The target was CB1 cannabinoid receptor-interacting protein 1-like isoform X1 from Limulus polyphemus, or possibly one domain of it: MEKNNFKVMLYIKKDTENEQVFFKTDGQRFSTDKTIKLTVDTSYGFSVITRPPQIIQNISVMGTNVNTTEMTGDSSSLTYTFSWPSTGTQLTTKGKRDILPVVLEVKDNGSLTMNLQIKFYKLEDKQHYTWGTPLNHIEFECESKSGTSFVDIVKQTYR

The starting design was a 79-residue minibinder: EIIEVEKDGYKAKLEVDDEKGTLTVYLYDIDKEEWIELLTLDLSKFFDYDIFLNPGKDTLNLELEFEDGSSEVIIYKLN

A model of the two together, with the target as the first chain:
Amino acid sequence: MEKNNFKVMLYIKKDTENEQVFFKTDGQRFSTDKTIKLTVDTSYGFSVITRPPQIIQNISVMGTNVNTTEMTGDSSSLTYTFSWPSTGTQLTTKGKRDILPVVLEVKDNGSLTMNLQIKFYKLEDKQHYTWGTPLNHIEFECESKSGTSFVDIVKQTYR
Amino acid sequence: EIIEVEKDGYKAKLEVDDEKGTLTVYLYDIDKEEWIELLTLDLSKFFDYDIFLNPGKDTLNLELEFEDGSSEVIIYKLN
């Protein structure tokens, strides 16, 4: 049985002014207990760090391929960056949460799907979307096995 | 719309009525086999809401976020 284990660290910040993104702890009726707070009509900068290094052949957000502008790294990690605009997303309905799928096609490992739980806010609702904990990154502990076309997330930690 | 939560044998629900503009909290009484209405609130006063059961503390929590960014938790005893 062949296994490959690696970490993915995901960073998200607003492109303008490099502002922090916030998250909060949510209750039992949502798919995950953490909700990332984003605004509509906003450009977000993503950084994806793989440890040990993994070749990512494609990245998509909400089913749309993104243009990764940089692959940098060393013997211990590779970093990929891209921008994603929340243009066209709708405000999250009261009492609900949305899912933002971020999919990595990892060479020799298959598809890794990071289903981020999101609430989308209006730009003017700063008192709401800055309430919570500043998000540094999300750490995904990943595992793939020979004979499968997907990567399992065995642990996810918000930092 | 009906939002139900269940944990450790306890059941609770929120009824969200957009036409009436109300948010109603219910707790299921196992002995009577019926839903007990606990509270009805004006939905327009809230930016967001959630409900959860915490049987370890013997509580049902209604979390409310107001338009000004403040929040409140209303707590009911399960037993």

At the site, the binder's fifth strand ran along the target loop holding Gln28 and Arg29, and also met the basic region around target Lys94, Arg97 and Lys119. Its sixth strand and the following loop reached His128 on a target helix. All structures and binding outcomes here were predictions, with no affinity measurements behind them. A script chose the substitutions, and each variant was compared with the baseline, the best design up to that point.

## Positions 65 and 67

The first variant changed glutamate 65 to methionine and glutamate 67 to tyrosine. Binder Glu65 had rested against target His128 and hydrogen-bonded to it, while Glu67 had made a backbone hydrogen bond to the same histidine. The pair was predicted to bind far worse and was dropped. No reliable bound arrangement emerged, and neither substitution could be blamed individually.

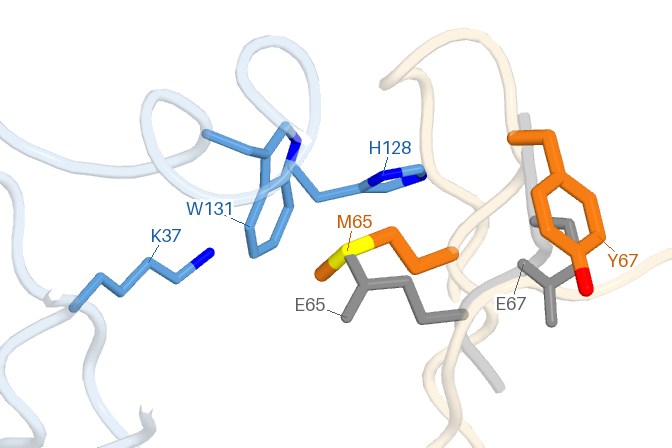
Glutamate 65 to methionine and glutamate 67 to tyrosine, with old side chains gray, new ones orange, and target Lys37, His128 and Trp131 blue. Each close-up shows one of several predicted models, with close polar atoms joined by dashes; some don't hold up in repeat predictions, and the text doesn't count them.

## Position 46

Phenylalanine 46 to leucine altered a loop residue with a backbone hydrogen bond to target Lys94. Predicted binding was about the same, so the baseline stayed. Leucine kept that bond, and although contacts shifted around target His128, the aromatic ring seemed dispensable.

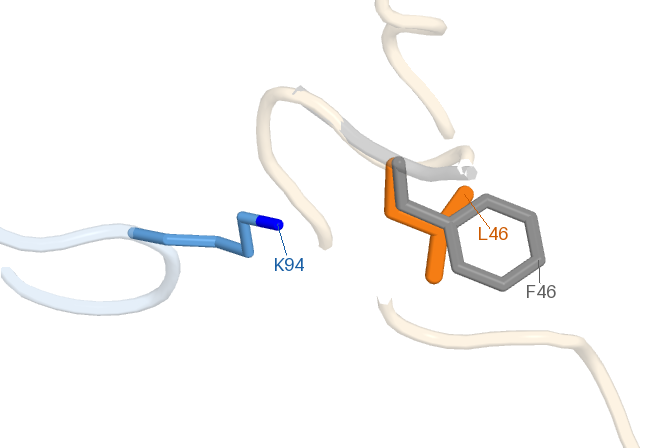
Phenylalanine 46 to leucine, beside target Lys94.

## Position 65

Glutamate 65 to asparagine changed only the sixth-strand partner of target His128. This variant was expected to be a much weaker binder, and it could not be placed on the target with confidence. Asparagine is polar but shorter and neutral. Since methionine also lacks a carboxylate, the position may have needed that group at glutamate's reach.

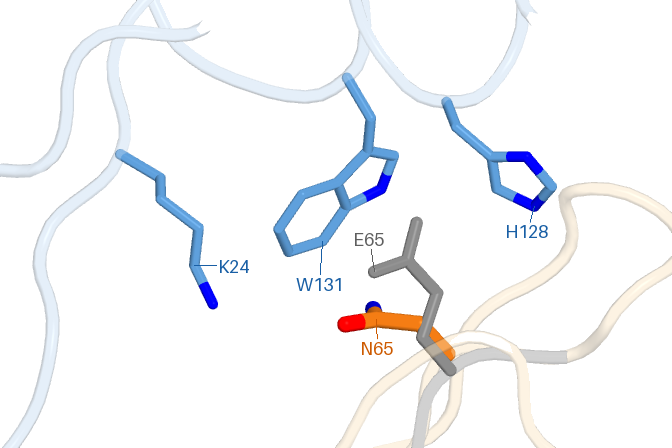
Glutamate 65 to asparagine, with target Lys24, His128 and Trp131.

## Position 5

On the first strand, valine 5 to alanine replaced a side chain that lay against target Arg29. The result was predicted to bind far worse. Alanine still touched Arg29, but binder Asp50 lost its contacts with target Gly27 and Phe30, and binder Phe52 left target Gln28. Valine's bulk had probably helped seat this target loop against the fifth strand.

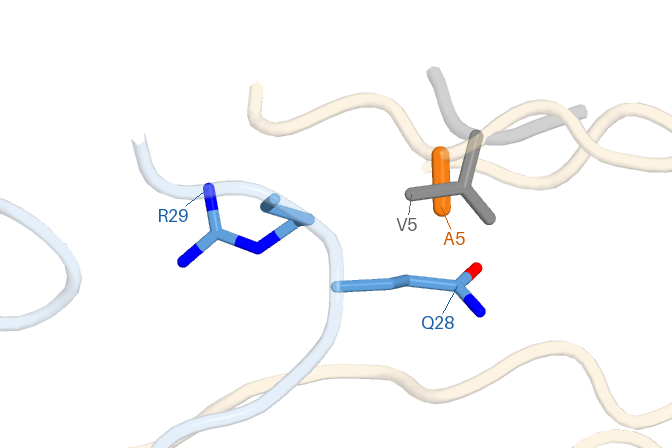
Valine 5 to alanine, near target Gln28 and Arg29.

## Position 48

Aspartate 48 to glutamate lengthened a fifth-strand residue that formed salt bridges with target Arg97 and Lys119 and hydrogen-bonded to the backbone of Gly95. A weaker binder was expected. Glutamate kept those interactions, but its binder neighbours Phe47, Tyr49 and Asp50 lost contacts with target Lys119, Gly95 and Gly27, respectively. Accommodating the extra methylene may have nudged the strand out of place.

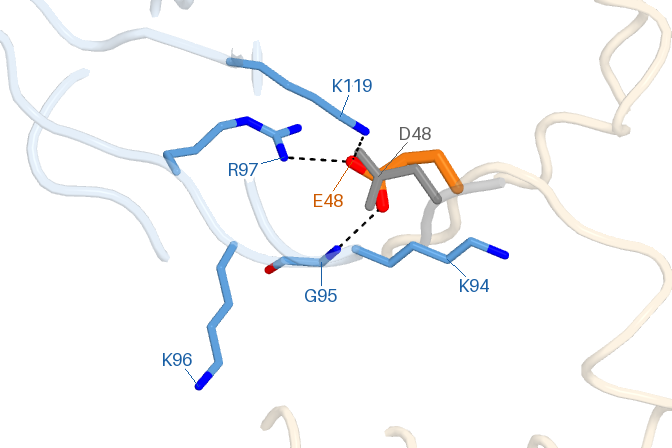
Aspartate 48 to glutamate, among target Gly95, Arg97 and Lys119.

## Position 3

Isoleucine 3 to methionine exchanged another first-strand residue touching target Arg29. The variant was predicted to bind about as well as the baseline and was not kept. Methionine reached target Gly95 as well as Arg29, an added contact with no evident benefit.

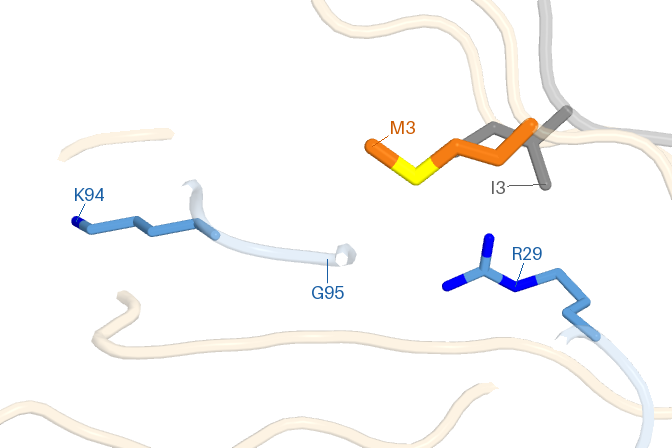
Isoleucine 3 to methionine, with target Arg29, Lys94 and Gly95.

## Positions 5 and 58

Valine 5 to isoleucine came together with aspartate 58 to asparagine. Val5 had leaned on target Arg29, whereas Asp58, on the sixth strand, had no lasting target contact. This combination was predicted to bind better and became the baseline.

Ile5 touched target Gln28 as well as Arg29, Asn58 remained without a steady partner, and binder Asp50 lost contact with target Phe30. A fuller hydrophobic fit at position 5 would agree with the alanine result, but neither substitution was tested alone.

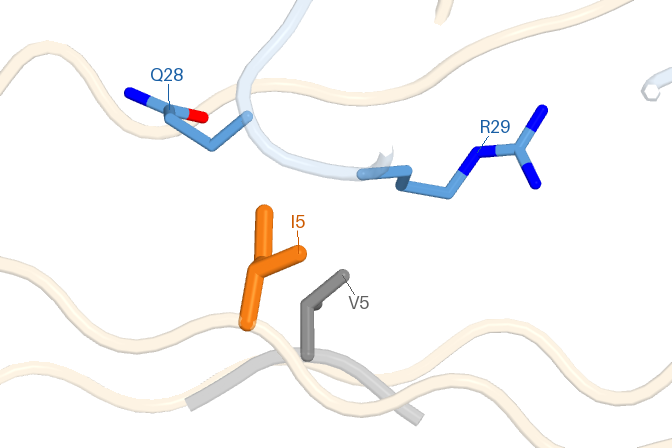
Valine 5 to isoleucine, beside target Gln28 and Arg29.

## Position 63

Glutamate 63 to glutamine neutralized a sixth-strand residue that then had no consistent target partner. The variant was expected to be a weaker binder. Glutamine found no partner either, while binder Asp48 and Glu65 gained salt bridges to target Lys24. These contacts did not explain the decline.

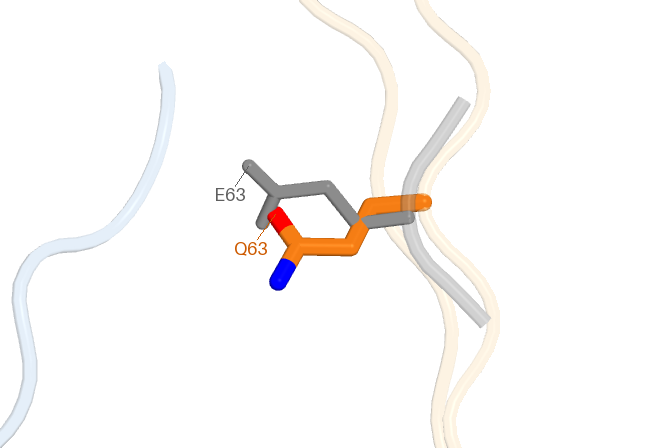
Glutamate 63 to glutamine, with no target residue close enough to draw.

## Position 21

Glycine 21 to aspartate added a side chain on the third strand, where there had been no steady target contact. It was predicted to bind better and was carried forward. Asp21 did not engage the target either, so the contacts offered no explanation. An effect on the binder's fold or overall charge was possible.

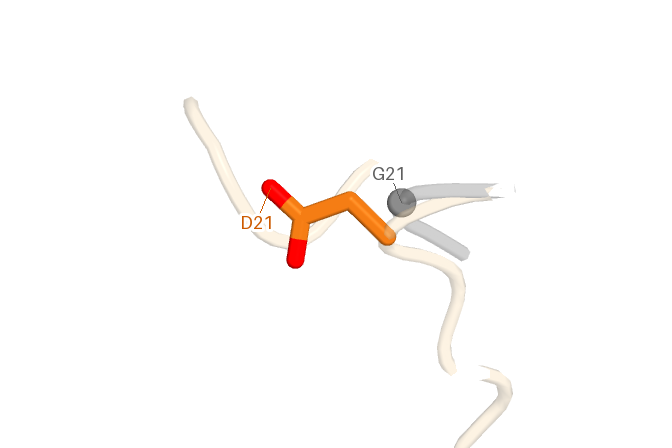
Glycine 21 to aspartate, with no target residue in drawing range.

## Position 49

Tyrosine 49 to aspartate replaced a fifth-strand ring nestled against target Arg29, Lys94 and Gly95, at a position with a backbone hydrogen bond to Arg29. A far weaker binder was expected, and no trustworthy complex was obtained. A small, charged side chain probably could not replace the ring's broad surface against the long stems of arginine and lysine.

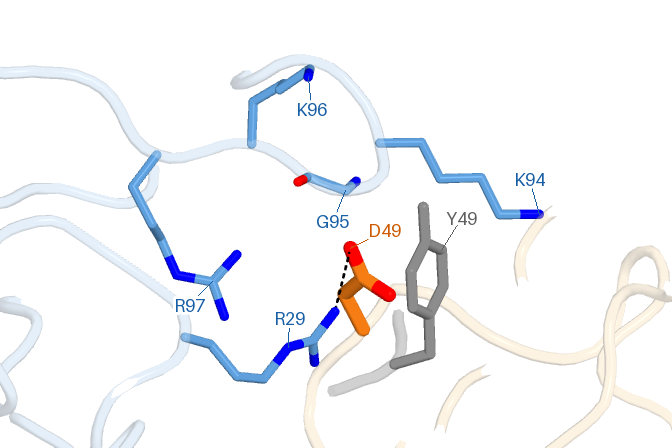
Tyrosine 49 to aspartate, among target Arg29, Lys94 and Gly95.

## Position 53

Further along that strand, leucine 53 to glutamate changed a residue linked to target Gln28 by a backbone hydrogen bond. The variant was predicted to bind much worse. The bond survived, but binder Ile5 came away from target Gln28 and Arg29, and binder Leu14 from Arg29. Leucine may have supported the binder's own hydrophobic packing behind this surface.

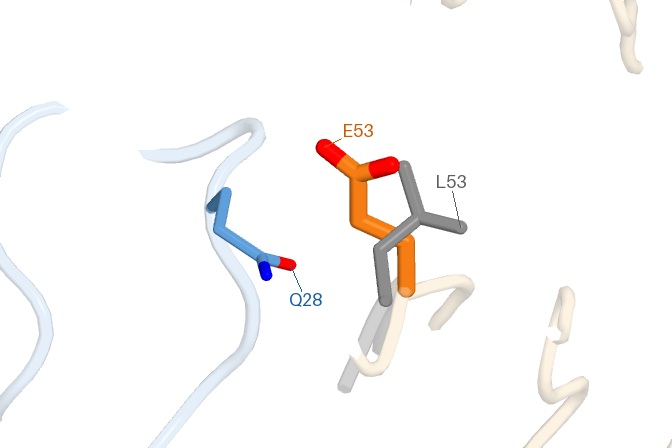
Leucine 53 to glutamate, next to target Gln28.

## Positions 53 and 68

Leucine 53 to lysine was paired with aspartate 68 to histidine. Leu53 had its backbone bond to target Gln28, and the loop residue Asp68 only grazed target Gln127. This design was expected to be a far weaker binder, although those contacts persisted. With either charge at position 53 faring badly, lost hydrophobicity was a plausible cause, though His68 could have contributed.

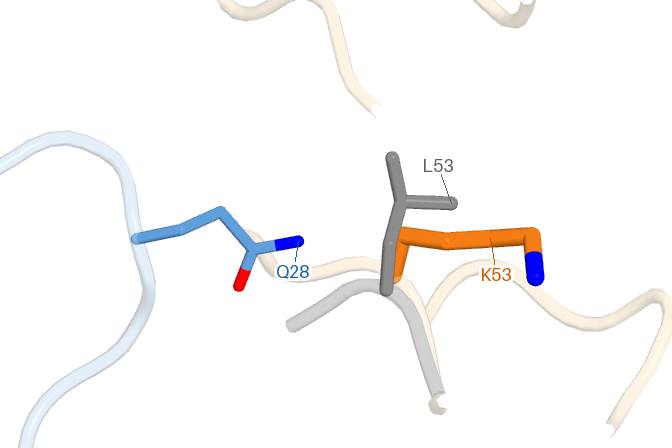
Leucine 53 to lysine, next to target Gln28.

## Position 49 again

Tyrosine 49 to phenylalanine removed the hydroxyl from the ring lying against target Arg29, Lys94 and Gly95. Predicted binding hardly changed, and tyrosine stayed. Phenylalanine stopped packing against Arg29 but retained the backbone bond and the contacts with Lys94 and Gly95. Alongside the aspartate result, this suggested that the ring mattered more than its hydroxyl.

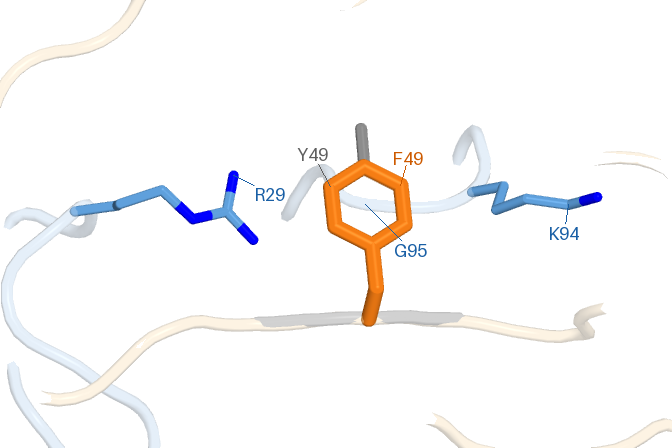
Tyrosine 49 to phenylalanine, with target Arg29, Lys94 and Gly95.

## Position 47

Phenylalanine 47 to valine changed a fifth-strand residue that sat against target Tyr121, Asp125 and His128. It was predicted to bind far worse. Of those partners valine kept only His128, though it gained a backbone bond to target Lys119. Binder Glu65 and Glu67 also lost their hydrogen bonds to His128. The large ring had likely filled this patch and steadied the interactions around it.

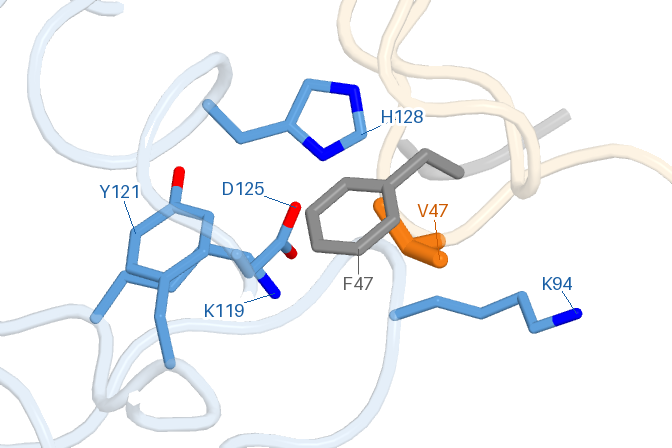
Phenylalanine 47 to valine, among target Lys119, Tyr121, Asp125 and His128.

## Position 67

Glutamate 67 to phenylalanine put a ring at the loop position with a backbone bond to target His128. The expected result was a weaker binder. Phe67 kept that bond and added one to target Gln127, but binder Glu63 lost a salt bridge it had by then formed with target Lys24. An acidic residue may have suited this loop better near so basic a site.

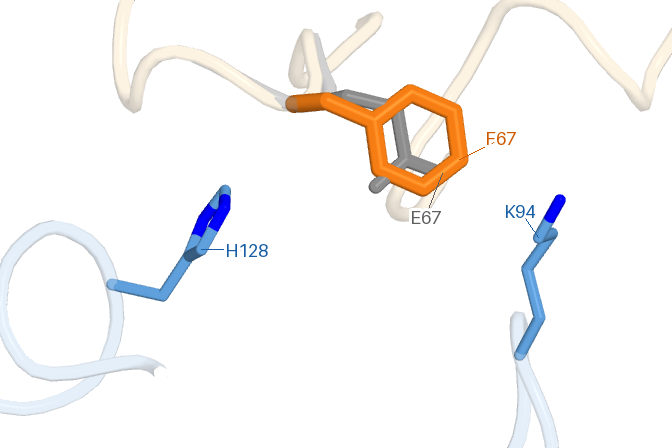
Glutamate 67 to phenylalanine, near target Lys94 and His128.

## Position 50

Aspartate 50 to arginine reversed a charge on the fifth strand. Asp50 had formed a salt bridge with target Arg29 and a hydrogen bond to the Gly27 backbone, while lying near the target's similarly charged Asp26. The variant was predicted to bind much worse and had no dependable docked structure. Arginine's bulk and repulsion from Arg29 probably outweighed any attraction to Asp26.

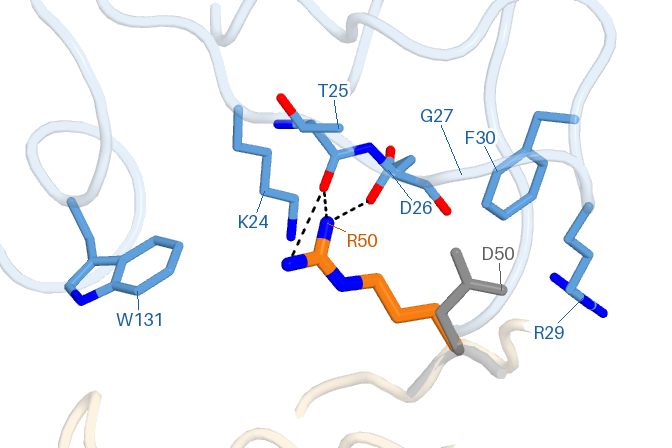
Aspartate 50 to arginine, with target Asp26, Gly27 and Arg29.

## Position 71

On the seventh strand, serine 71 to isoleucine replaced a residue that just brushed target Trp131. This variant was expected to be a stronger binder and became the baseline. Isoleucine settled against the tryptophan, and binder Phe52 gained contact with target Thr25. A larger nonpolar side chain likely covered the indole ring better than serine could.

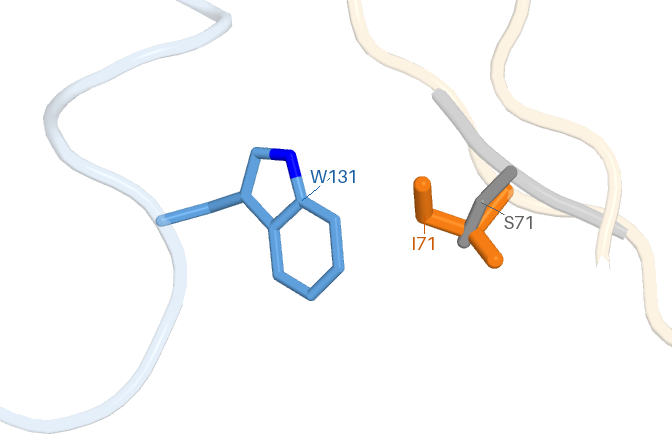
Serine 71 to isoleucine, beside target Trp131.

## Position 7

Lysine 7 to arginine altered a first-strand residue in marginal contact with target Gln28. The design was predicted to bind worse. Arginine's contact was equally faint, while binder Phe47 lost target Lys119 and binder Phe52 lost target Thr25. How the substitution produced those shifts was unclear.

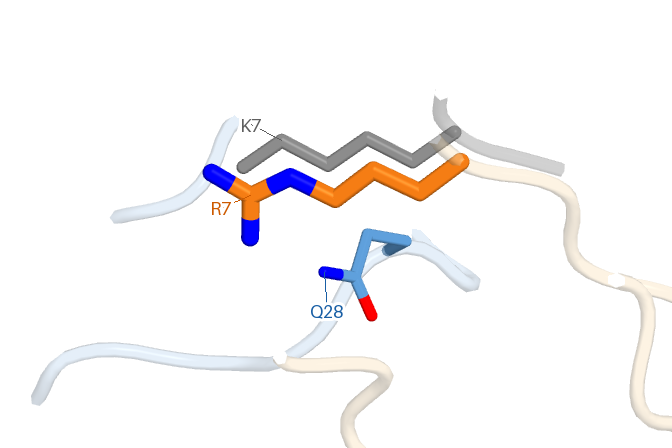
Lysine 7 to arginine, near target Gln28.

## Positions 48 and 63

Aspartate 48 to glutamate returned alongside glutamate 63 to isoleucine. Asp48 had engaged target Gly95, Arg97 and Lys119, and Glu63 had paired with target Lys24. Together they were expected to give a weaker binder. Glu48 kept its partners, but Ile63 had no steady one, and binder Phe47 and Phe52 lost some packing. Either substitution could have contributed, since Glu48 and a neutral residue at 63 had each fared worse alone.

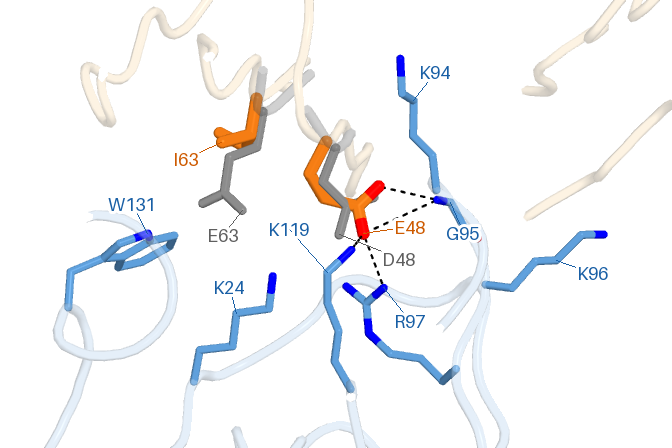
Aspartate 48 to glutamate and glutamate 63 to isoleucine, with target Lys24, Gly95, Arg97 and Lys119.

## The resulting design

The best design carried valine 5 to isoleucine, glycine 21 to aspartate, aspartate 58 to asparagine and serine 71 to isoleucine: EIIEIEKDGYKAKLEVDDEKDTLTVYLYDIDKEEWIELLTLDLSKFFDYDIFLNPGKNTLNLELEFEDGSIEVIIYKLN

It was predicted to bind far better than the starting design, with a confidently modelled interface.

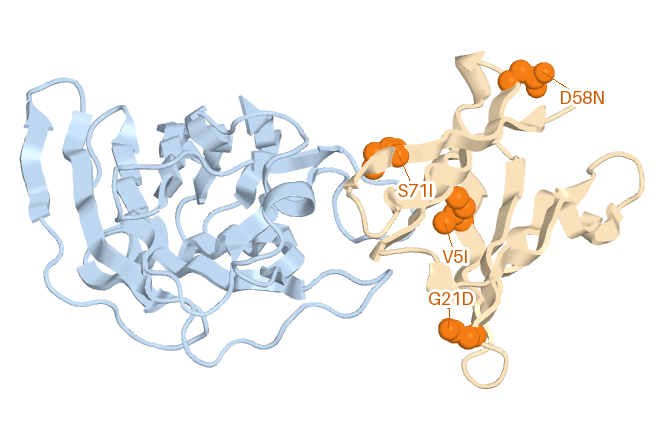
The final complex, with the target pale blue, the binder pale orange and side chains that differ from the start as orange spheres.

## What the predictions favored

The binder's fifth strand carried the interface. The predictions favored a large ring at 47 against target Tyr121 and His128, and tyrosine or phenylalanine at 49 against target Lys94 and Gly95. These alternated with short acids: Asp48 for target Arg97 and Lys119, and Asp50 for target Arg29. Hydrophobic leucine was preferred at 53, even though its target contact was a backbone bond.

Around that strand, they favored Glu65 at target His128, glutamates at binder positions 63 and 67, and branched hydrophobic side chains at 5 and 71, facing target Arg29 and Trp131 respectively. Binder Asp21 helped without a direct contact.

The changes to avoid, by these predictions, were shrinking binder positions 5, 47 or 49, lengthening Asp48, putting arginine at 7 or a charge at 53, and removing or reversing the negative charges at 50, 63, 65 and 67.